# Shaping a minibinder against a Fur family regulator

## The starting design and how it sits

Our starting design is a 93-residue minibinder with three helices. Its target is a Fur family transcriptional regulator from Flammeovirga, possibly a single domain of that protein.

Target sequence: MKNEQNIFDLLSSYGIRKTNFRIELLRLFLQKGHGLSHKDIKEEIQCMPDKVTIYRALDTFLEKGIIHRVPDINNVSKYALTNTTSTQSQHNHAHFICKECKKTFCMSEIQIPEVRSKNGFAIESTKLVLEGICPNCNSN

Starting binder sequence: QNKYKGKELFQLLIRYLILIEQLKNAKSPKERKAIAKSVKNTYERALKVLKEKKGEYSKNVLKFFFNIIQELADYLGAKMAKKFIKEFKKAIQ

Here is the predicted structure of the unmutated complex.
Amino acid sequence: MKNEQNIFDLLSSYGIRKTNFRIELLRLFLQKGHGLSHKDIKEEIQCMPDKVTIYRALDTFLEKGIIHRVPDINNVSKYALTNTTSTQSQHNHAHFICKECKKTFCMSEIQIPEVRSKNGFAIESTKLVLEGICPNCNSN
Amino acid sequence: QNKYKGKELFQLLIRYLILIEQLKNAKSPKERKAIAKSVKNTYERALKVLKEKKGEYSKNVLKFFFNIIQELADYLGAKMAKKFIKEFKKAIQ
């Protein structure tokens, strides 16, 4: 399958200028399937020009909604692909933090009811954070 | 690229790419079958979104959608993919 062409087409459809780093960054998010920190990205991508380039690409992907921020057990900034199919509440999603491998997973299969404010707050998103041991760490 | 206004199709396209990657890495026929069912459900939802908002998407986005459907034909079965393509074309007229 032409994974490179699909990545190229996705970036074009968002109107994002295609650089080698941005192509590789999107590929990495697709392949890993869990939250990634700046350190994870730096360690995995061979064509790494500098720190500012990483932050600018992440900011662009955040602004376009390709990725979103996810919780981390050590409060390090992490990001994951936006992967919701809910039209009713695209801001309601759950995350799972594995205490063994410290990876963060998006749990799109968990439905979270919409939360209403008693005091007039406009709630724009609801997040559920689960902690425990992921299947890979638990399989031994 | 003001033609990409709605988030729903972008999110579904991202989900397609994730599911394709999972299918490539799947270790058993049972696992692949379960992921392929999720692909089918995602397609049905994408079709519904396109029917409701067909004028908001560029020709290039629609072509990308069609290419994804063709790529998935190996997993969904050609008959089902052809049916979805027919419904898609009717919905965007």

The structures are predictions, and every change in binding is a computational estimate rather than a measurement.

Binder helix 1 makes most of the contacts. Its F10, I14, L17 and I18 cover a largely nonpolar patch formed by the target's L10, Y14, L30, I66 and L81. Binder Q11 and R15, with R45 from helix 2, meet the target's polar loop running from T82 to T87. From helix 3, F64 and E71 reach the target helix that carries N6.

Each mutant is built on the current lead, the best design so far, and compared with it. Replacements always refer to the binder.

## The rim and the target's polar loop

With D74->E, the complex is predicted to be about as tightly bound as the starting design. Neither acid makes a steady contact from this spot on helix 3, so the extra methylene adds no partner. Binder R15 and R45 lose some contacts with the target loop, at no apparent cost. We keep D74.

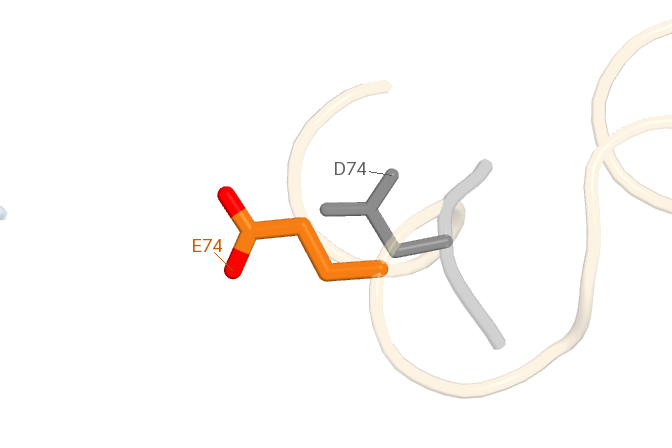
D74->E, with no target residue near enough to draw; close-ups show the old side chain in gray, the new one in orange and target residues in blue. Only one of the repeated predictions is pictured each time, with dashes for its possible hydrogen bonds; only those that persist from model to model count as bonds in the text.

Consider Q11->E + L12->F. The predicted affinity is lowered, and the pair is dropped. Binder Q11 rests against target T82, while L12 only grazes target T85. The mutant has no reliable pose, so its contacts are unknown. A charge beside the loop may be costly, but we cannot separate it from the added ring.

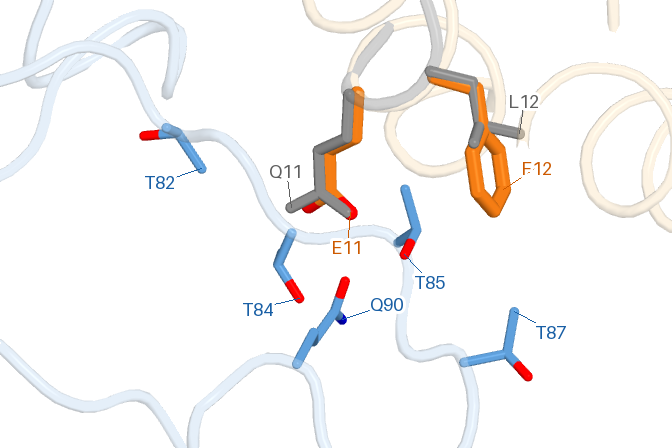
Q11->E + L12->F laid onto the earlier pose, with target T82, T84, T85 and T87.

For L17->E + I68->A, predicted binding goes down. Binder L17 lies against target N6, L10 and L30, whereas I68 just brushes N6. No dependable pose emerges. Placing a carboxylate between two leucines is a plausible cause, since it would shed water without finding a countercharge, though the smaller residue at 68 may contribute. The lead is unchanged.

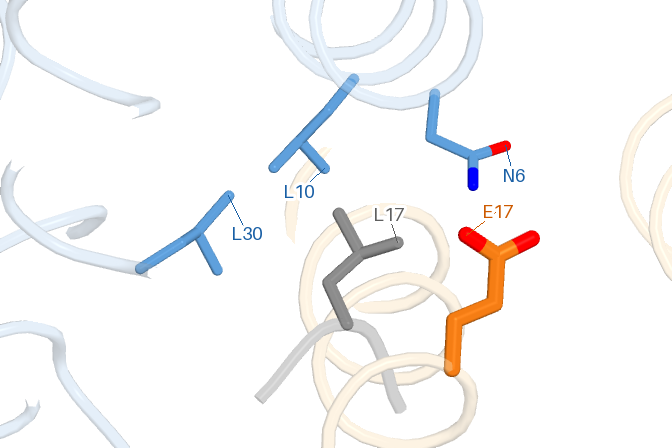
L17->E laid onto the earlier pose, with target N6, L10 and L30.

After R45->E + V61->L, the binder is expected to hold the target more loosely than the current lead does. Binder R45 hydrogen-bonds to target T87 and the backbone of T85, and V61 lightly touches target S13. The mutant cannot be placed with confidence, and either the charge reversal or the added bulk could be responsible. Neither is kept.

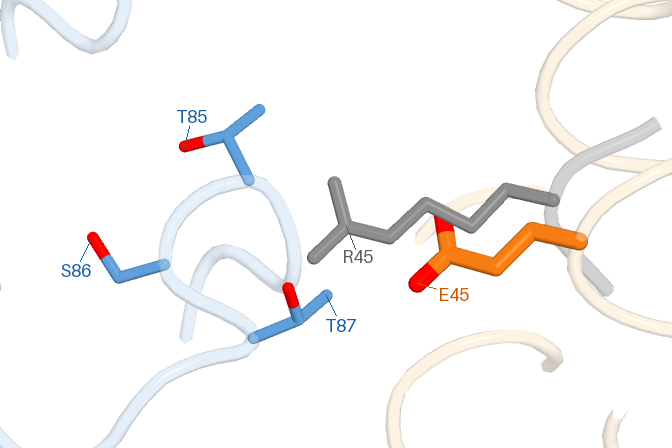
R45->E beside target T85, S86 and T87.

## Opposite the target's Y14 and N83

The F10->L + R15->E mutant is predicted to engage the target more strongly than the current lead does. Leucine keeps the phenylalanine's contacts with target S13 and Y14, so a ring is not required there. Glutamate rests on target N83, where arginine made a hydrogen bond and also reached T85. Binder Q11 gains contact with N83, while I14, L17 and R45 lose some packing. These shifts do not reveal which replacement helps. Both are carried into the new lead.

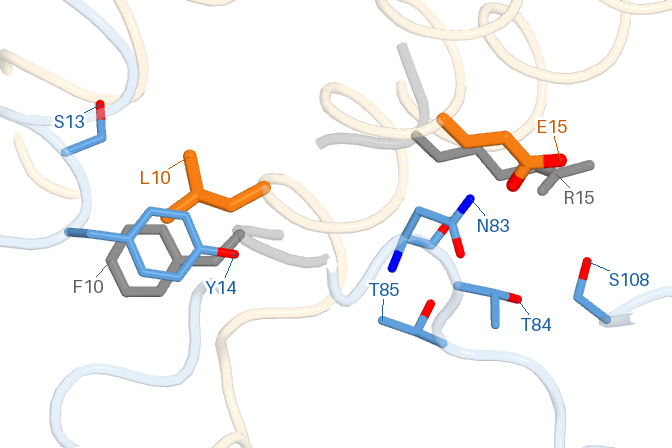
F10->L + R15->E, with target S13, Y14, N83, T84 and T85.

With L10->Y, the modelled complex seems far more loosely bound. Leucine's fit against target S13 and Y14 gives way to an uncertain pose. Phenylalanine occupied this site in the starting design, so ring size alone is an unlikely explanation; the hydroxyl may be hard to accommodate. Leucine stays.

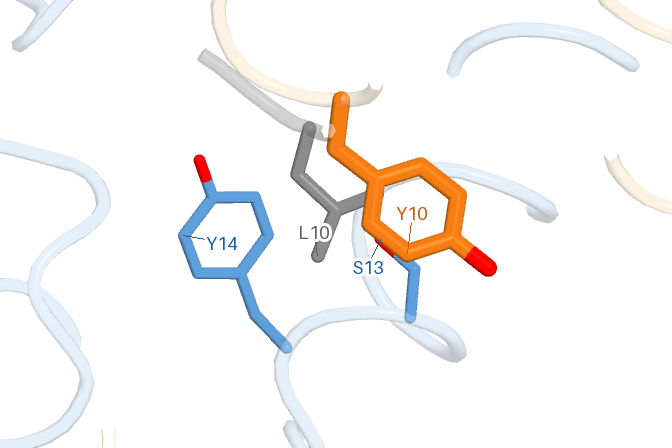
L10->Y beside target S13 and Y14.

Consider R45->A. Relative to the current lead, the predicted affinity is raised. In that lead the arginine no longer has a steady target contact. Alanine only skims target T85 and T87, but binder E15 now hydrogen-bonds to target N83. Removing a long, unengaged side chain may let the loop settle against the binder. This mutant becomes the lead.

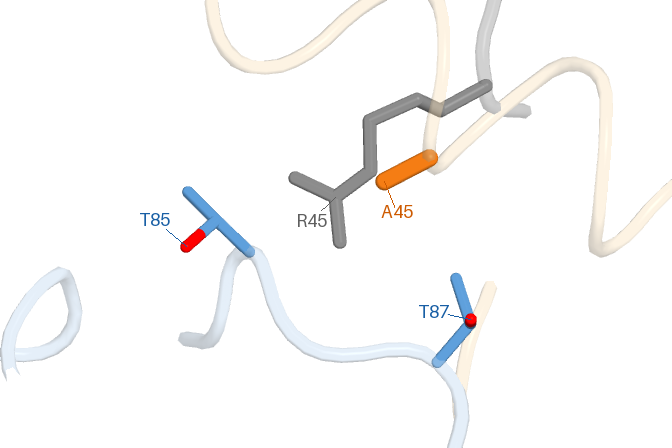
R45->A beside target T85 and T87.

For Q11->H, predicted binding stays put. Like glutamine, histidine lies against target T82 and N83, and it adds a hydrogen bond to the backbone of G65. The pose shifts, however: binder L10 and I14 move toward target I66, giving up contacts with target S13, L10 and Y14. Gains and losses appear to cancel, so we retain Q11.

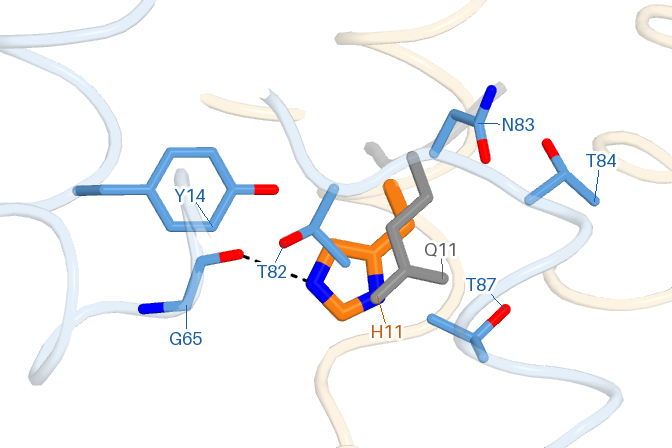
Q11->H among target Y14, G65, T82, N83 and T84.

## The nonpolar patch and its borders

After F64->Y + E71->I, the binder is predicted to hold on much more loosely. Binder F64 covers target N6, D9 and L10, while E71 touches target K2 and hydrogen-bonds to N6. The mutant has no trustworthy pose. It adds a hydroxyl at a packed site and removes a hydrogen-bonding group, and either could hurt. Both are discarded.

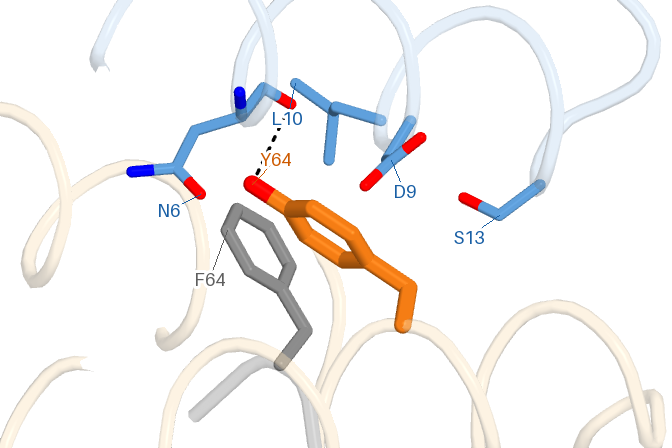
F64->Y against target N6, D9, L10 and S13.

The I18->T + K48->H mutant engages the target far less strongly in the prediction. Isoleucine sits against target L81, whereas the smaller, more polar threonine only grazes L30, L81 and N83. Binder K48 has just a faint contact with target T87, and histidine makes no steady one. Lost nonpolar packing at 18 is the likelier cause, although the pair cannot prove it. The lead stands.

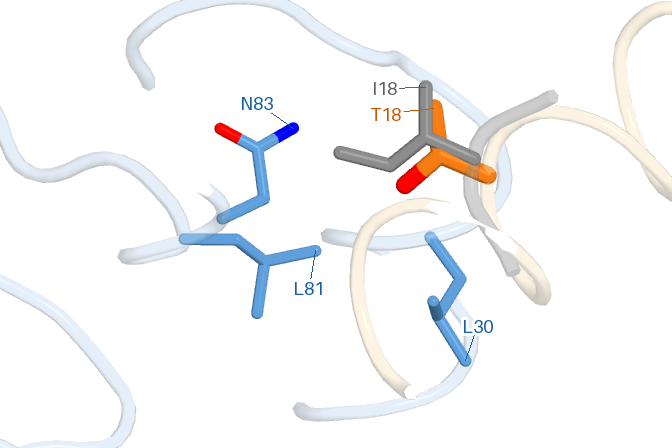
I18->T near target L30, L81 and N83.

With Y4->W + I14->H, the predicted complex is much more loosely bound. Binder Y4, in the N-terminal loop, leans on target G65. Binder I14 is central, surrounded by target L10, Y14, L81 and N83. No reliable pose is found. A flat, polar imidazole probably suits that hollow poorly, though the larger tryptophan may also interfere. Neither goes forward.

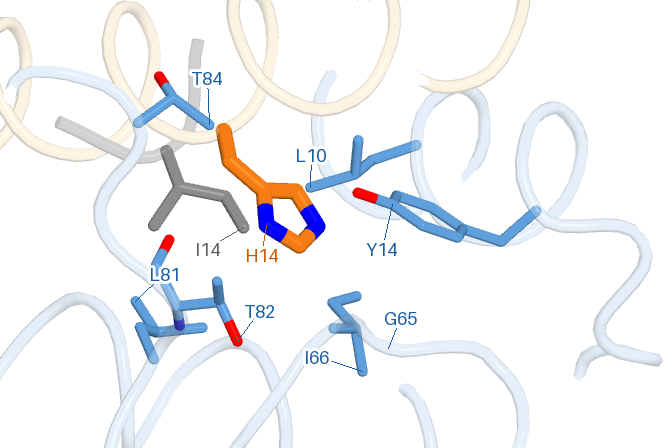
I14->H among target L10, Y14, I66, L81 and T82.

Consider I14->M + F64->Y. The computed affinity is sharply lowered, and again the pose is uncertain. Both original residues touch target L10. Methionine is nonpolar but lacks isoleucine's branched shape, which may matter here. Yet F64->Y has now appeared in two heavily weakened mutants, never alone, so we cannot pin the loss on methionine. We keep I14 and F64.

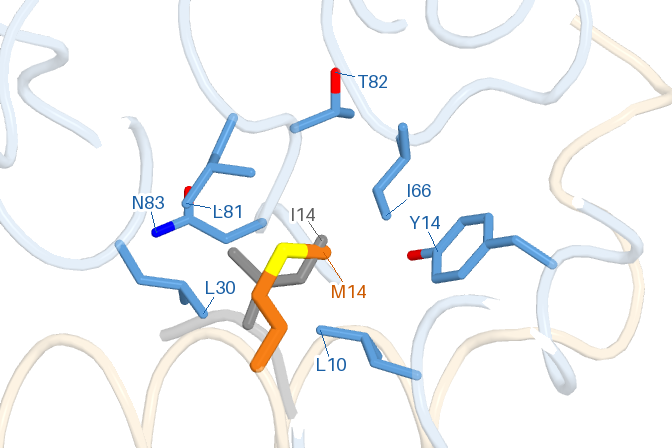
I14->M among target L10, Y14, L30, I66 and L81.

For Y4->L + K7->Y, predicted binding goes down. Leucine gives up the tyrosine's contact with target G65 and only brushes K64. At position 7, lysine's hydrogen bond to the backbone of target K64 is exchanged for one to the backbone of G65, plus packing on target Y14. Those new contacts may not repay what is lost at position 4. The pair is set aside.

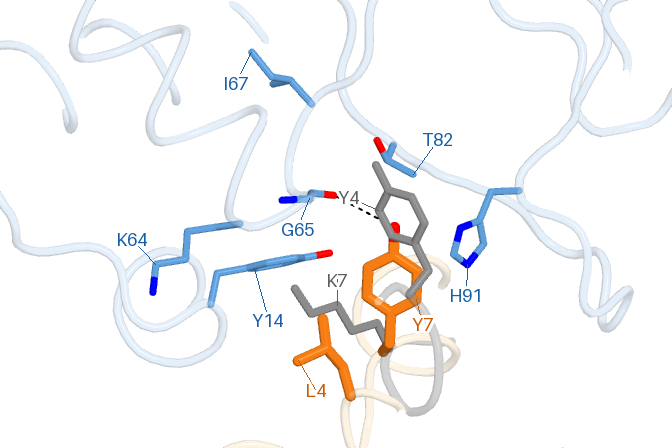
Y4->L + K7->Y, with target Y14, K64, G65 and T82.

After I18->V, the binder is expected to hold on more loosely than the current lead does. Valine is one methylene short of isoleucine, and firm contact with target L81 fades to light touches on L30, L81 and N83. Binder Q11 also loses contact with N83. Threonine showed the same pattern at 18, suggesting that this site needs reach as well as nonpolar character. I18 remains.

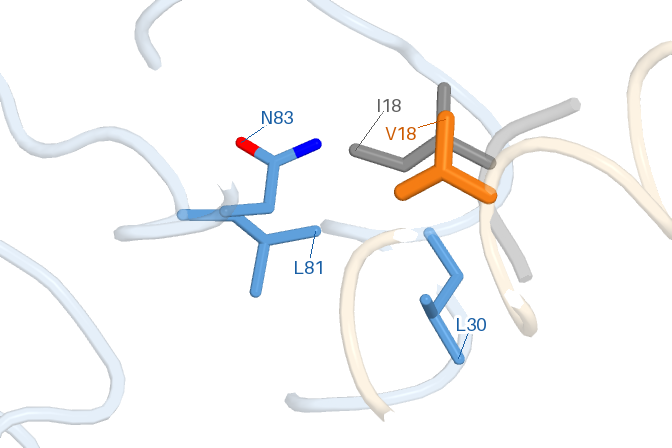
I18->V near target L30, L81 and N83.

## Along helix 1 and the N-terminal loop

The L12->F + L17->M mutant is predicted to engage the target far more strongly than the current lead does. Phenylalanine keeps leucine's contacts with target T84 and T85 and extends to S86. Methionine keeps target N6 and L30 and regains L10, perhaps because its flexible chain follows the surface better.

Elsewhere, binder Q11 forms a backbone-to-backbone hydrogen bond with target T84, binder A45 meets target S86, and binder K3 meets target G65. Binder K7 loses its hydrogen bond to target K64. Both replacements enter the new lead, with neither earning sole credit. L12->F fared poorly earlier alongside Q11->E, so its partners evidently matter.

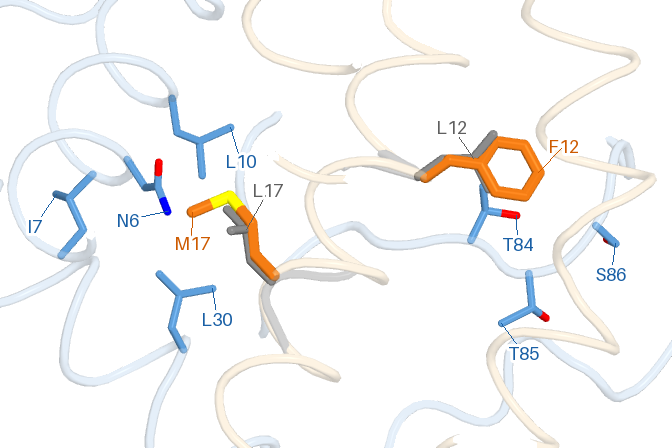
L12->F + L17->M, with target N6, L10, L30, T84, T85 and S86.

With L10->K, the modelled complex seems far more loosely bound. The leucine packs against target S13 and Y14, and the lysine mutant has no dependable pose. Together with the tyrosine result, this suggests that the site resists a polar or charged tip. Leucine is retained.

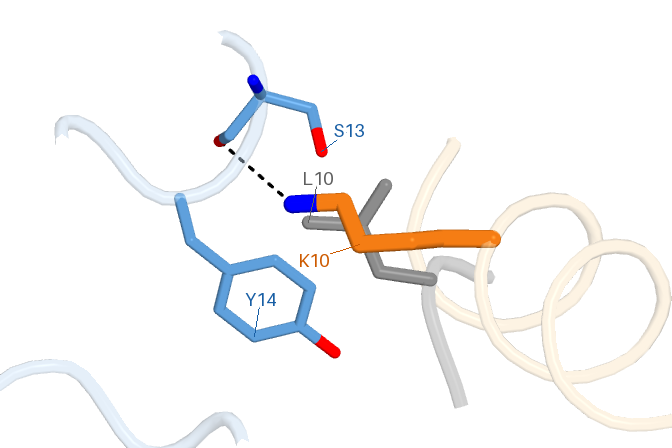
L10->K beside target S13 and Y14.

Consider Q11->L + V61->Q. The predicted affinity drops steeply. Binder Q11 runs along target T82, N83 and T84, and V61 now rests on target S13. The mutant's placement is uncertain. Leucine could still make the backbone hydrogen bond, but its side chain may suit the polar loop poorly; glutamine at 61 could equally disturb a snug contact. The lead is unchanged.

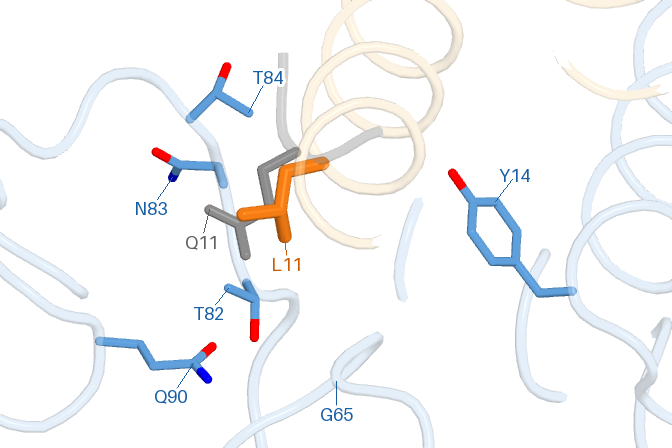
Q11->L near target G65, T82, N83 and T84.

For Y4->R + Q70->K, predicted binding goes down. Tyrosine lies on target G65 and T82, whereas arginine finds no steady partner, and neither residue at 70 has one. Binder K3, K7 and T42 also lose contacts. A new salt bridge from binder D74 to target K2, and contact between binder M17 and target I7, apparently do not compensate. Losing the ring is the likelier cause. We keep the current lead.

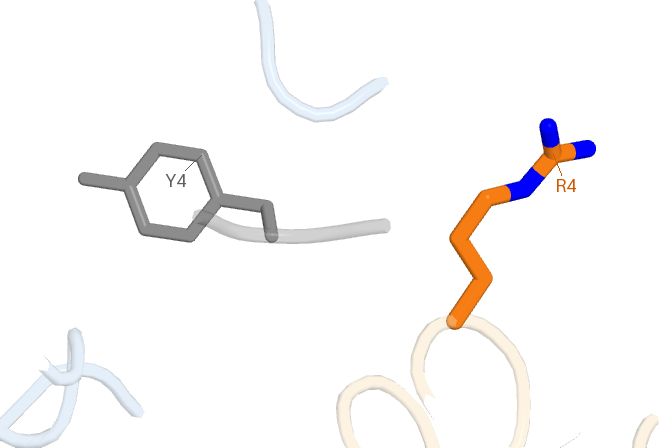
Y4->R with the old binder laid onto the new pose, and no target residue near enough to draw.

## What this target wants

The best design overall carries F10->L + L12->F + R15->E + L17->M + R45->A. It has a confidently modelled interface and is predicted to bind far more strongly than the starting design.

Final binder sequence: QNKYKGKELLQFLIEYMILIEQLKNAKSPKERKAIAKSVKNTYEAALKVLKEKKGEYSKNVLKFFFNIIQELADYLGAKMAKKFIKEFKKAIQ

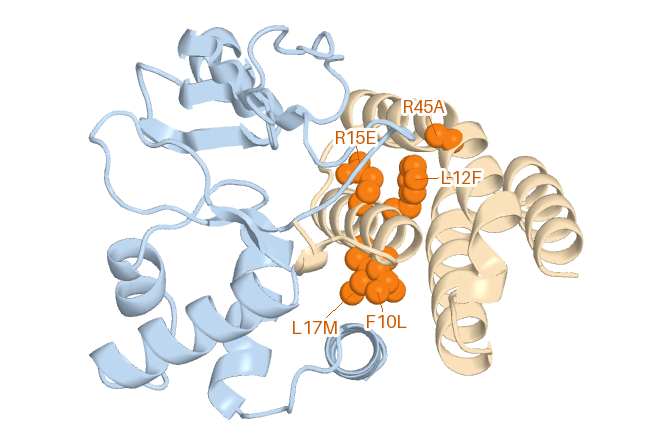
The final complex, with the target in pale blue, the binder in pale orange and side chains that differ from the start as orange spheres.

The predictions favor a nonpolar face on binder helix 1: leucine at 10 against target S13 and Y14, isoleucine at 14 in the central hollow, methionine at 17 over target L10 and L30, and isoleucine at 18 reaching target L81. Single replacements argue against tyrosine or lysine at 10 and valine at 18. Paired ones caution against histidine at 14 and glutamate at 17.

Along the target's polar loop, the favored binder has glutamine at 11, where histidine does about as well, phenylalanine at 12 spanning target T84 to S86, and glutamate at 15 hydrogen-bonding to target N83. A small alanine is preferred to arginine at 45.

At the borders, the predictions support keeping binder Y4 on target G65, V61 on target S13, and F64 and E71 around target N6, although these were changed only in pairs. Avoid trading close packing for an extra hydrogen bond or salt bridge: in these models, such exchanges bring no net gain.